# Reading a nanobody interface on a YhbY family RNA-binding protein, one substitution at a time

The target is a YhbY family RNA-binding protein from the DPANN group, and the sequence shown may be a single domain of it. The binder is a nanobody of 124 residues. Every structure and every verdict on binding below is computed, and no experiment stands behind any of them.

Target: MNLFAAKFQIGKQGVTDGVINSLNNAMKSHRQVRVSVLKSATRNREELKKIAENLKNKIKYKTSCRVIGYTIILIKTK

Starting design: QVQLVESGGGLVQAGGSLRLSCAASGRTSSISAMGWFRQAPGKEREFVAAIRIRSGITYYADSVKGRFTISRDNAKNTVYLQMNSLKPEDTAVYYCAAKVVIYDGGNKAAVTYWGQGTQVTVSS

The predicted pose of the binder on its target:
Amino acid sequence: MNLFAAKFQIGKQGVTDGVINSLNNAMKSHRQVRVSVLKSATRNREELKKIAENLKNKIKYKTSCRVIGYTIILIKTK
Amino acid sequence: QVQLVESGGGLVQAGGSLRLSCAASGRTSSISAMGWFRQAPGKEREFVAAIRIRSGITYYADSVKGRFTISRDNAKNTVYLQMNSLKPEDTAVYYCAAKVVIYDGGNKAAVTYWGQGTQVTVSS
């Protein structure tokens, strides 16, 4: 069980300022965050890639980004 | 948004007991779970115990089952770790953790806050 992992879900509202603020706060104390993109947000792989780049560009930490299924994994590079 | 302060650590002989406290402050209404982790020198931080705030369901690492008990005081936003039958292997810095869930329209975030830790040393 990973009760204390940092987890994010993006639904039909997409990438909001609230999501970005929450990611920035989480990355103060987490090197890695997982962001699940719900079917209500998109079922399209190209849109998923755009969401991943949007997250990476808007958060204030430099990260590497991996996409596995409909989960985006962001890892701080420093 | 959430700050955690641990207390109650110290030096104790094997077989002894200690009670750790973790007080949460700030925006505590969003805390869904609290727990304890520990880290011995040269080792990775490992899970010890947790409690879900609303349900009261508890979880324990196998290495502490039957010896440690997690509990909470809802009125004070505080969790406790009662540690009995302590062994030298329990020596570590103990960290309090709080899981915070934030809802933003159709979005959800789960973030963990950590305390600064309290030292527990068990001598043989």
């Amino acid at each position: 069980m990973n009760l204390f992992a940092a987890k994010f879900q993006i639904g039909k509202q997409g990438v909001t300022d609230g999501v970005i603020n929450s990611l920035n706060n989480a990355m103060k104390s987490h090197r890695q965050v997982r962001v699940s993109v719900l079917k209500s947000a998109t079922r399209n792989r190209e849109e998923l890639k755009k969401i991943a780049e949007n997250l990476k560009n808007k958060i204030k930490y430099k990260t590497s980004c991996r996409v596995i299924g409909y989960t985006i994994i962001l890892i701080k590079t420093k | 948004q959430v700050q955690l302060v641990e207390s109650g650590g110290g030096l104790v002989q094997a077989g002894g007991s200690l009670r750790l406290s973790c007080a949460a402050s700030g925006r505590t209404s969003s805390i869904s779970a609290m727990g304890w982790f520990r880290q011995a020198p040269g080792k990775e931080r490992e899970f010890v115990a947790a409690i879900r705030i609303r349900s009261g369901i508890t979880y324990y690492a196998d290495s502490v089952k039957g010896r440690f008990t997690i509990s909470r005081d809802n009125a004070k936003n505080t969790v406790y770790l009662q540690m009995n039958s302590l062994k030298p292997e329990d020596t570590a810095v103990y960290y309090c953790a709080a899981k915070v869930v934030i809802y933003d329209g159709g979005n959800k975030a789960a973030v963990t806050y950590w305390g600064q830790g309290t030292q527990v040393t068990v001598s043989s």

Residue numbers simply count along each chain as shown, so they don't follow an antibody numbering scheme.

In the starting design, CDR3 does most of the work. The backbones of binder residues Lys108 and Ala110 pair with target strand residues Gln9 and Lys7. Beside them, the side chain of Asn107 hydrogen-bonds to the backbone of target Gly11 and Gly14 and to Thr16, while Asp104 also bonds to Thr16. Val111 rests against target Ala26, on a helix.

The other anchor is target Phe4, in the loop near the start of the chain. Binder residues Ala33, Phe37, Ala50, Ala97, Lys99 and Thr112 gather around it, and the side chains of Lys99 and Thr112 also bond to the backbone of Leu3 and Phe4 respectively.

Each design below carries one new substitution and is compared with the incumbent, meaning the best design so far.

## Asp104Glu

This substitution in CDR3 makes the design less likely to bind, by the model. In the incumbent, Asp104 hydrogen-bonds to target Thr16. Glutamate keeps the negative charge but is one carbon longer, and the extra length may not suit this spot. The predicted pose is too uncertain to read new contacts from, so that stays a guess. The starting design remains the incumbent.

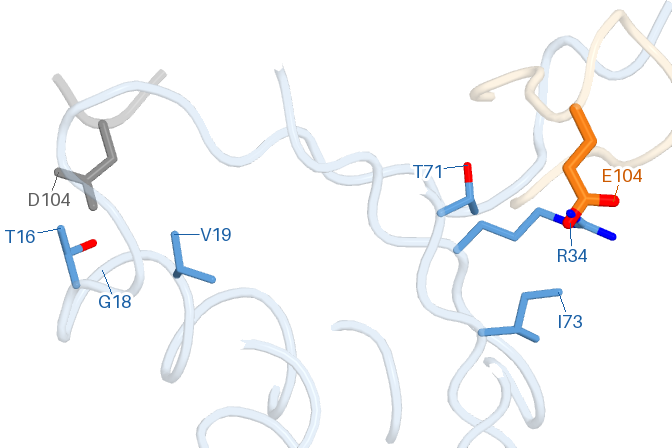
Asp104Glu, with the old side chain in gray, the new one in orange and target residues including Thr16, Gly18 and Val19 in blue; the variant is laid onto the earlier design's pose. Throughout, dashed lines are the polar contacts of just the one model drawn; the text follows the consensus of the predictions, so the two can differ.

## Val111Thr

Near the end of CDR3, valine gives way to threonine, and the design is much more likely to bind, by the model. Val111 touches only target Ala26. Thr111 sits against target Ser22 and Asn25 instead, and hydrogen-bonds to Asn25. The likely reason is polarity: threonine is about the size of valine but brings a hydroxyl to a polar patch of helix.

The neighbors shift too. Binder Gly105 gains a backbone pairing with target Gln13, and Tyr113 now rests on Asn25, while Lys108 loses its side-chain contact with Gln9. Thr111 is carried forward in the new incumbent.

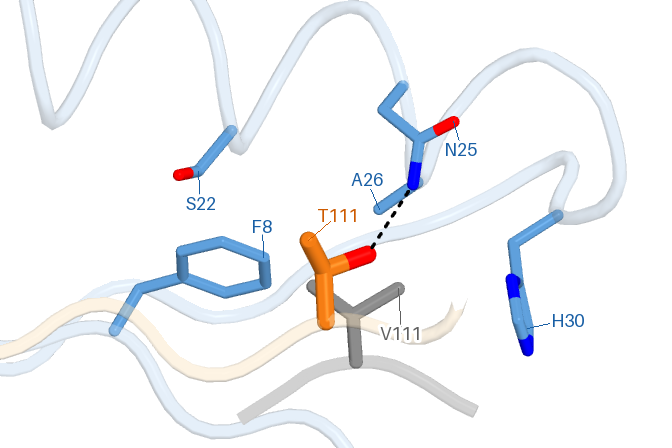
Val111Thr, drawn with target residues Phe8, Ser22, Asn25, Ala26 and His30.

## Tyr113Ala

Cutting the tyrosine at the end of CDR3 back to alanine leaves a design that is much less likely to bind, by the model. Tyr113 lies against target Asn25, and Ala113 has no steady contact with the target at all. The damage reaches next door: Thr111 loses its hydrogen bond to Asn25 and its contact with Ser22, turning toward Phe8. A plausible reading is that the large aromatic side chain helps hold this end of the loop in place. The incumbent keeps Tyr113.

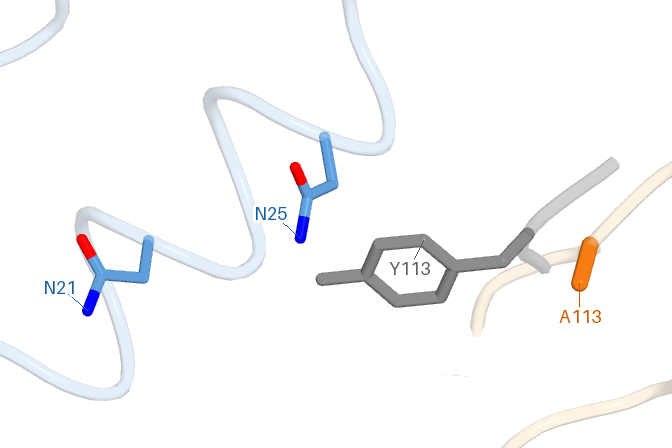
Tyr113Ala, drawn with target residues Asn21 and Asn25.

## Ala33Ile

Here the substitution moves to CDR1, and by the model the design is more likely to bind. Ala33 reaches only target Leu3 in the incumbent, whereas Ile33 covers both Leu3 and Phe4. Two contacts elsewhere disappear, Phe47 with target Met1 and Lys99 with Leu3. The gain probably comes from a larger greasy side chain meeting two greasy target residues. Ile33 joins Thr111 in the incumbent.

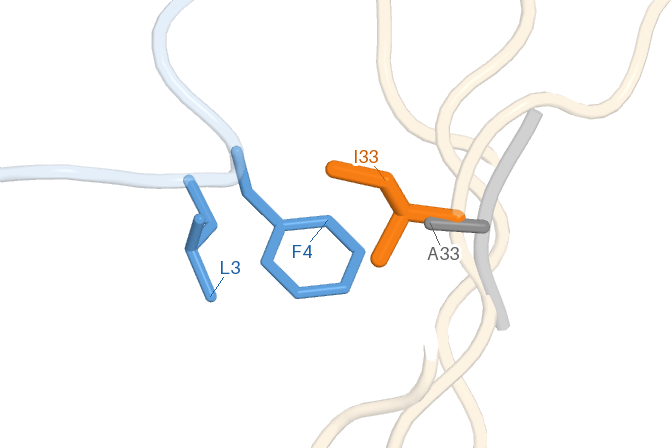
Ala33Ile, drawn with target residues Leu3 and Phe4.

## Ile33Val

Trimming the new isoleucine by one carbon gives a design about as likely to bind, by the model. Val33 still touches target Phe4 but no longer Leu3, and binder Ala109 loses its contact with Val19. Valine is still branched and hydrophobic, which may be most of what this position asks for. With no improvement, Ile33 stays in the incumbent.

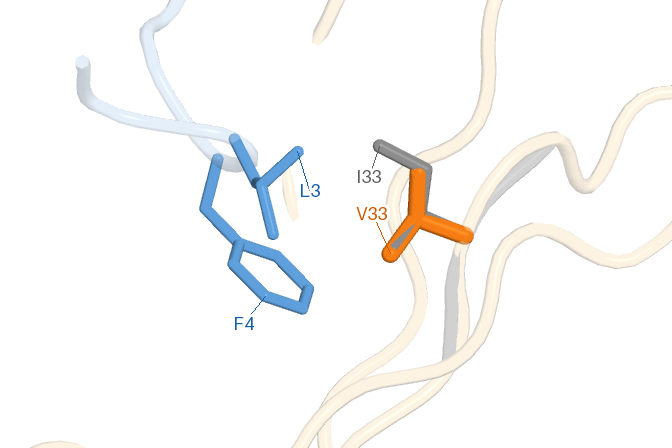
Ile33Val, drawn with target residues Leu3 and Phe4.

## Ala110Trp

Tryptophan replaces a small residue in the middle of the CDR3 strand pairing, and the model rates the design much less likely to bind. The backbone pairing with target Lys7 survives, and Trp110 even adds side-chain contact with Lys7 and Gln9. The cost shows up around it: Gly105 loses its backbone pairing with Gln13, Ala109 its contact with Val19, and Thr111 its contact with Ser22. Sheer bulk is the likely culprit, pushing the rest of the loop out of place. Ala110 stays.

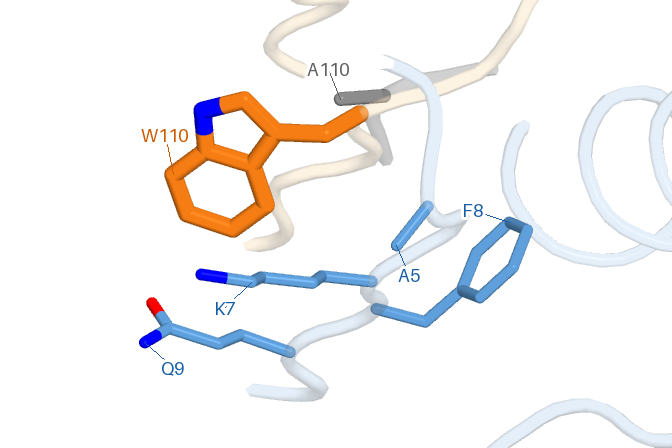
Ala110Trp, drawn with target residues Ala5, Lys7, Phe8 and Gln9.

## Ile57Thr

Swapping this CDR2 isoleucine for threonine makes essentially no difference, by the model: the design is about as likely to bind as the incumbent. That fits the position, since neither side chain has steady contact with the target. The contact between Ala109 and target Val19 drops out here as well, so losing it need not carry a penalty. The incumbent is unchanged.

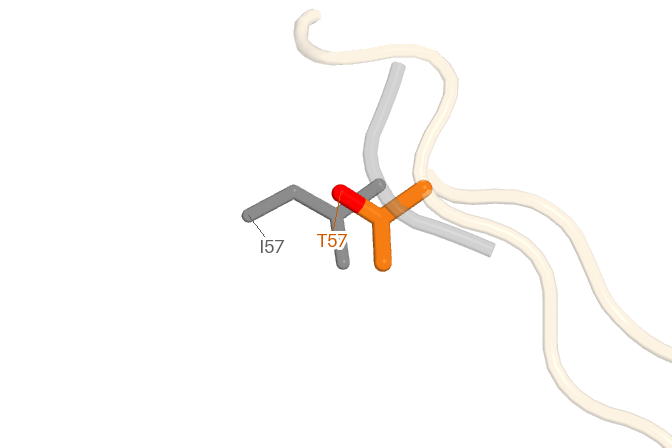
Ile57Thr, where no target residue is close enough to be drawn.

## Ala109Val

Valine at this CDR3 position yields a design less likely to bind, by the model, although its contact list grows. Ala109 touches target Phe8 and Val19; Val109 keeps both and adds Ser22. The contacts therefore don't explain the drop. One possibility is that the two extra carbons crowd a tight spot. Ala109 is retained.

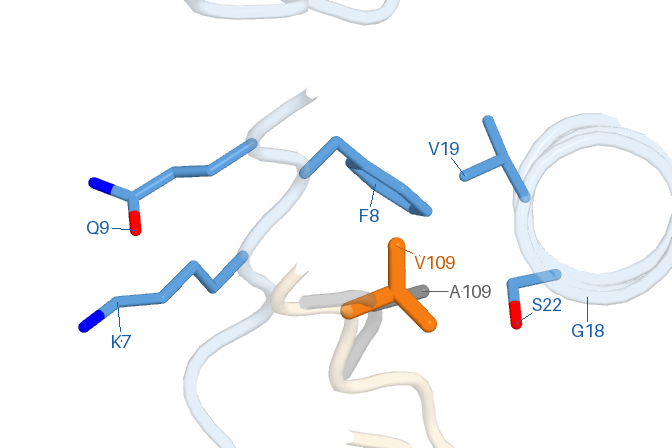
Ala109Val, drawn with target residues including Phe8, Val19 and Ser22.

## Thr112Ser

Removing one methyl group from Thr112 is enough to make the design less likely to bind, by the model. Both hydrogen bonds persist: the side chain still bonds to the backbone of target Phe4, and the binder's backbone still bonds to Asn25. What goes missing is the side-chain contact with Phe4 itself, so the lost methyl is a reasonable explanation. The incumbent keeps Thr112.

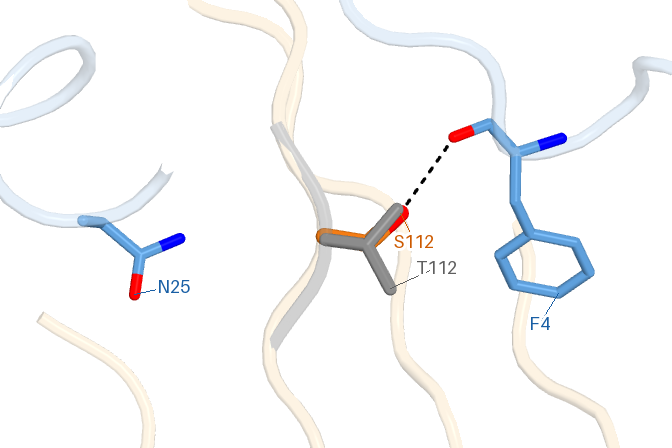
Thr112Ser, drawn with target residues Phe4 and Asn25.

## Tyr113Phe

Phenylalanine differs from tyrosine only by a missing hydroxyl, yet the design is much less likely to bind, by the model. Phe113 still lies against target Asn25. Ala109 loses touch with Val19, but the Ile57Thr design loses that too without suffering. The missing hydroxyl may matter, though no hydrogen bond from it to the target is seen, so the contacts leave the size of this drop unexplained. Tyr113 stays.

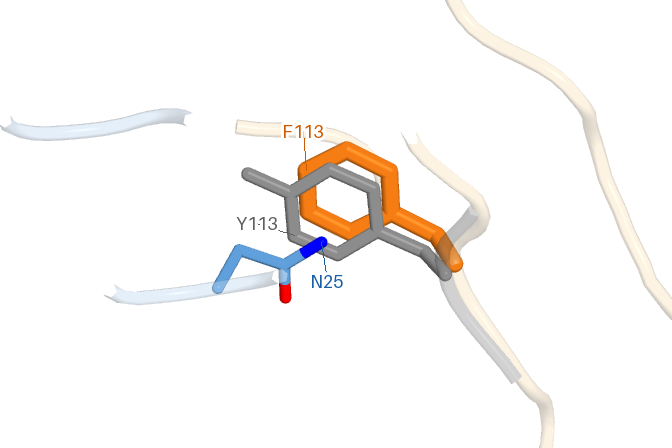
Tyr113Phe, drawn with target residue Asn25.

## Tyr113Trp

With tryptophan in the same place, the design is again less likely to bind than the incumbent, by the model, though the fall is smaller than with phenylalanine. Trp113 also stays against target Asn25, and Ala109 again loses Val19. Tryptophan is aromatic and has a polar group, as tyrosine does, but it is bulkier. That may account for its middling result, though the contacts alone don't separate it from phenylalanine. The incumbent stands.

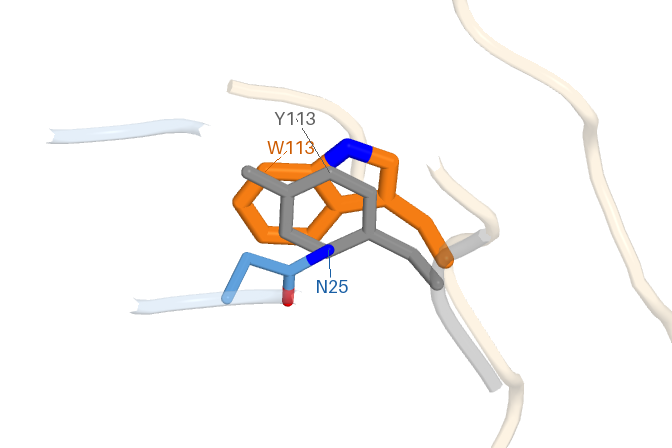
Tyr113Trp, drawn with target residue Asn25.

## Asn107Arg

Arginine in place of this CDR3 asparagine makes the design much less likely to bind, by the model. Asn107 is the busiest side chain in the interface, bonding to the backbone of target Gly11 and Gly14 and to Thr16 while resting on Val19. Arginine is far longer and carries a positive charge, so it is unlikely to fit the same snug arrangement. The predicted pose is too unsure to show where it goes instead. Asn107 is kept.

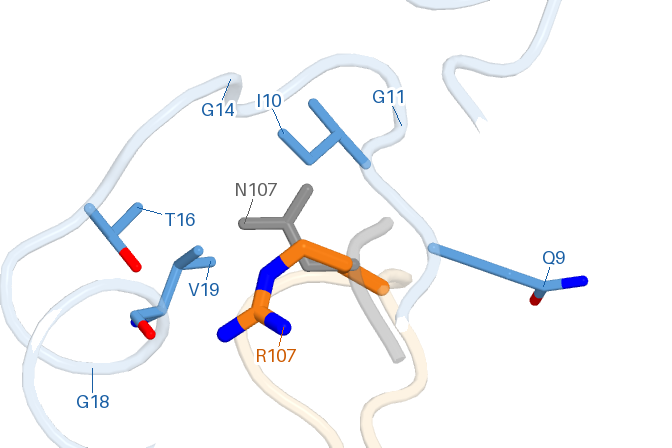
Asn107Arg, drawn with target residues including Gly11, Gly14, Thr16 and Val19.

## Tyr113Gln

Glutamine is polar but not aromatic, and with it the design becomes much less likely to bind, by the model. Gln113 has no steady contact with the target. Thr111 also lets go of Asn25, losing both its hydrogen bond and its side-chain contact, and moves toward Phe8, much as it does in the Tyr113Ala design. Polarity without the ring seems not to be enough here. Tyr113 remains.

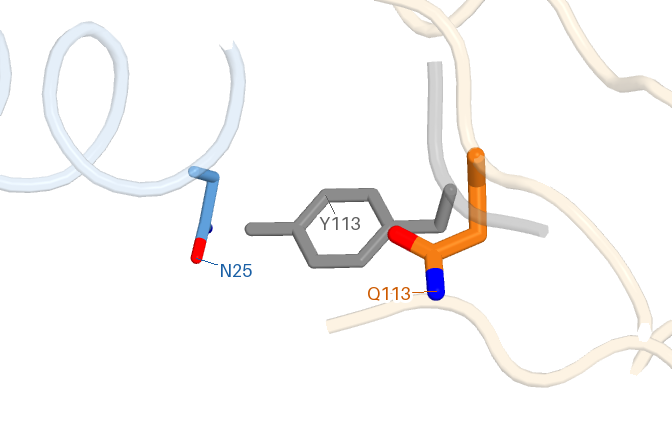
Tyr113Gln, drawn with target residue Asn25.

## Lys108Ile

This substitution falls in the CDR3 stretch that pairs with the target strand, and the design is more likely to bind, by the model. Lys108 places its positive charge close to that of target Lys7. Ile108 removes the clash of like charges and lies along Lys7 and Gln9 instead. The backbone pairing with Gln9 is untouched, and Gly106 adds a backbone hydrogen bond to the same residue. Relief from repulsion plus new side-chain contact is the likely reason. Ile108 joins Ile33 and Thr111 in the incumbent.

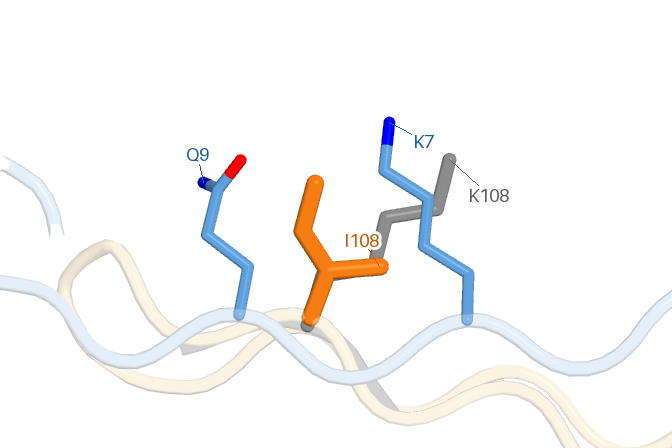
Lys108Ile, drawn with target residues Lys7 and Gln9.

## Thr112Trp

Going large at position 112 leaves the design much less likely to bind, by the model. Trp112 keeps every contact Thr112 makes, including the side-chain bond to the backbone of target Phe4. Its neighbors pay instead: Ile33, Ala97 and Lys99 all lose their contact with Phe4. Tryptophan is probably too big to share Phe4 with them. Thr112 stays in the incumbent.

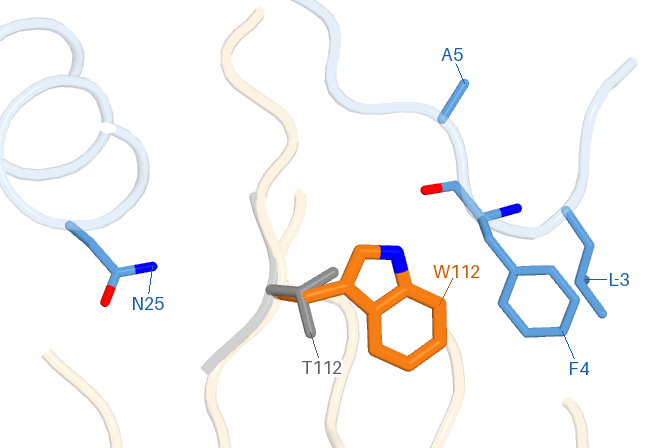
Thr112Trp, drawn with target residues Leu3, Phe4, Ala5 and Asn25.

## Thr111Asn

Asparagine is polar like threonine, but the design is less likely to bind, by the model. Asn111 keeps a hydrogen bond to target Asn25, yet its other contacts move from Ser22 and Asn25 to Phe8 and Ala26. Gly106 loses its backbone bond to Gln9, and Ala110 its side-chain contact with Lys7. The hydrogen bond alone evidently doesn't secure the result; threonine's compact, branched shape may suit the spot better. Thr111 holds its place.

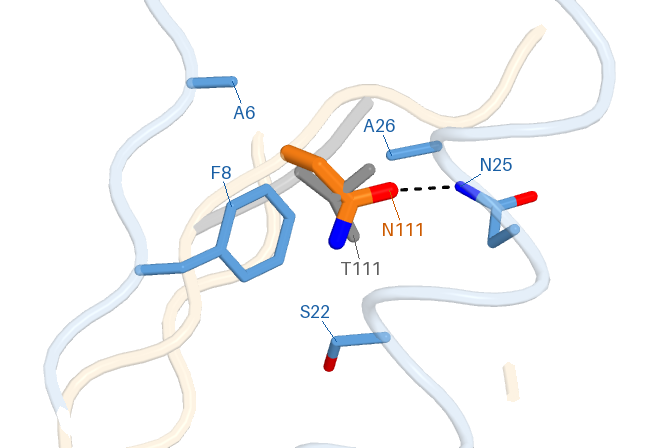
Thr111Asn, drawn with target residues Ala6, Phe8, Ser22, Asn25 and Ala26.

## Ala109Pro

Proline at position 109 makes the design much less likely to bind, by the model. Ala109 sits against target Phe8 and Val19, between two residues whose backbones pair with the target strand. Proline stiffens the backbone and has no backbone hydrogen to offer, which probably disturbs this stretch. The pose is too uncertain to confirm it. The incumbent keeps Ala109.

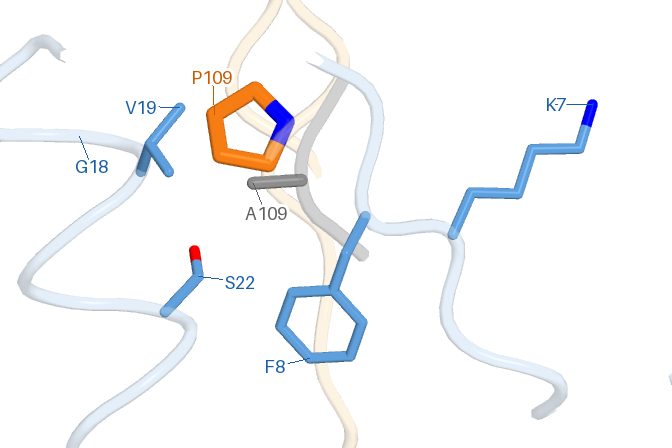
Ala109Pro, drawn with target residues Lys7, Phe8, Gly18, Val19 and Ser22.

## Tyr113Arg

A long, charged side chain takes the place of the tyrosine, and the design is much less likely to bind, by the model. Arg113 has only a marginal touch on target Asn25. Nearby, Gly106 loses its backbone bond to Gln9, Ile108 its contact with Lys7, and Ala109 its contact with Val19. Arginine has length but no aromatic ring, and length doesn't seem to substitute for one. Tyr113 stays.

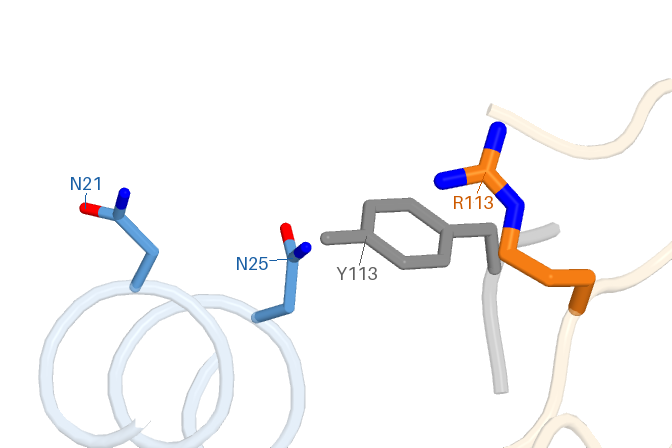
Tyr113Arg, drawn with target residues Asn21 and Asn25.

## Gly35Arg

Replacing this CDR1 glycine with arginine gives a design much less likely to bind, by the model. Gly35 makes only slight contact with target Phe4, so little direct contact is at stake. More likely, there is no room for a big charged side chain where glycine has none. No reliable pose is predicted, so the contacts can't settle it. Gly35 is kept.

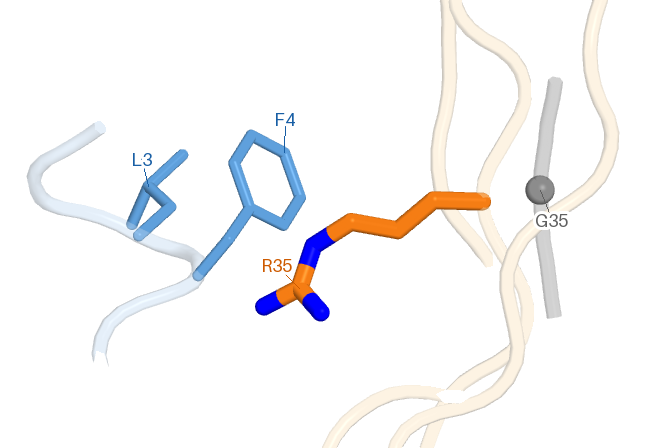
Gly35Arg, drawn with target residues Leu3 and Phe4.

## The final design

The best design carries three substitutions, Ala33Ile, Lys108Ile and Val111Thr, and is much more likely to bind than the starting design, by the model.

Final design: QVQLVESGGGLVQAGGSLRLSCAASGRTSSISIMGWFRQAPGKEREFVAAIRIRSGITYYADSVKGRFTISRDNAKNTVYLQMNSLKPEDTAVYYCAAKVVIYDGGNIAATTYWGQGTQVTVSS

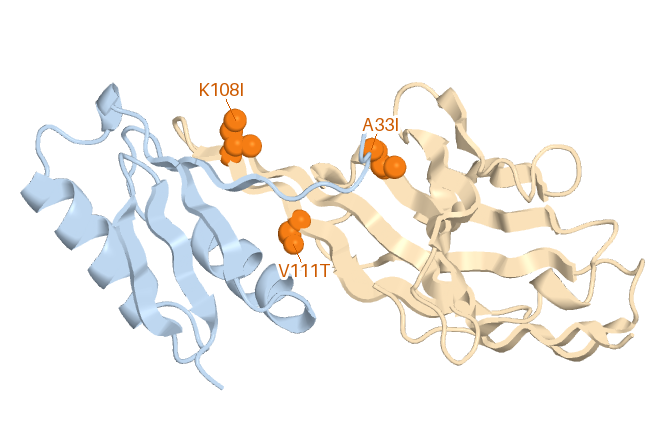
The whole final complex, with the target in pale blue, the binder in pale orange and the side chains that differ from the start as orange spheres.

## What this target wants from a binder

The predictions favor a CDR3 that lies along the target strand at Lys7 and Gln9, held by backbone pairing from binder positions 108 and 110. Facing Lys7, an uncharged, hydrophobic side chain at 108 is predicted to do better than lysine. Positions 109 and 110 are best left as alanine: valine and proline both hurt at 109, and tryptophan hurts at 110.

Around target Leu3 and Phe4, a branched hydrophobic residue at position 33 is favored, with isoleucine and valine about equal. Threonine suits position 112, where serine gives up contact and tryptophan crowds out its neighbors. Gly35 should stay small, judging by the one large, charged replacement tried.

Against the helix at Ser22 and Asn25, threonine at 111 is predicted to beat both valine and asparagine, so polarity and shape both seem to count. Tyrosine at 113 outdoes all five alternatives. The non-aromatic ones lose most or all of their contact, but why phenylalanine falls so far remains open.

Near Gly11, Gly14 and Thr16, Asn107 and Asp104 look well matched to their places. Only one replacement was tried at each, so the safest advice is to keep both and avoid longer side chains there. More broadly, added contact is no guarantee of a better prediction: the substitutions at 109 and 110 that gain contacts still lose ground.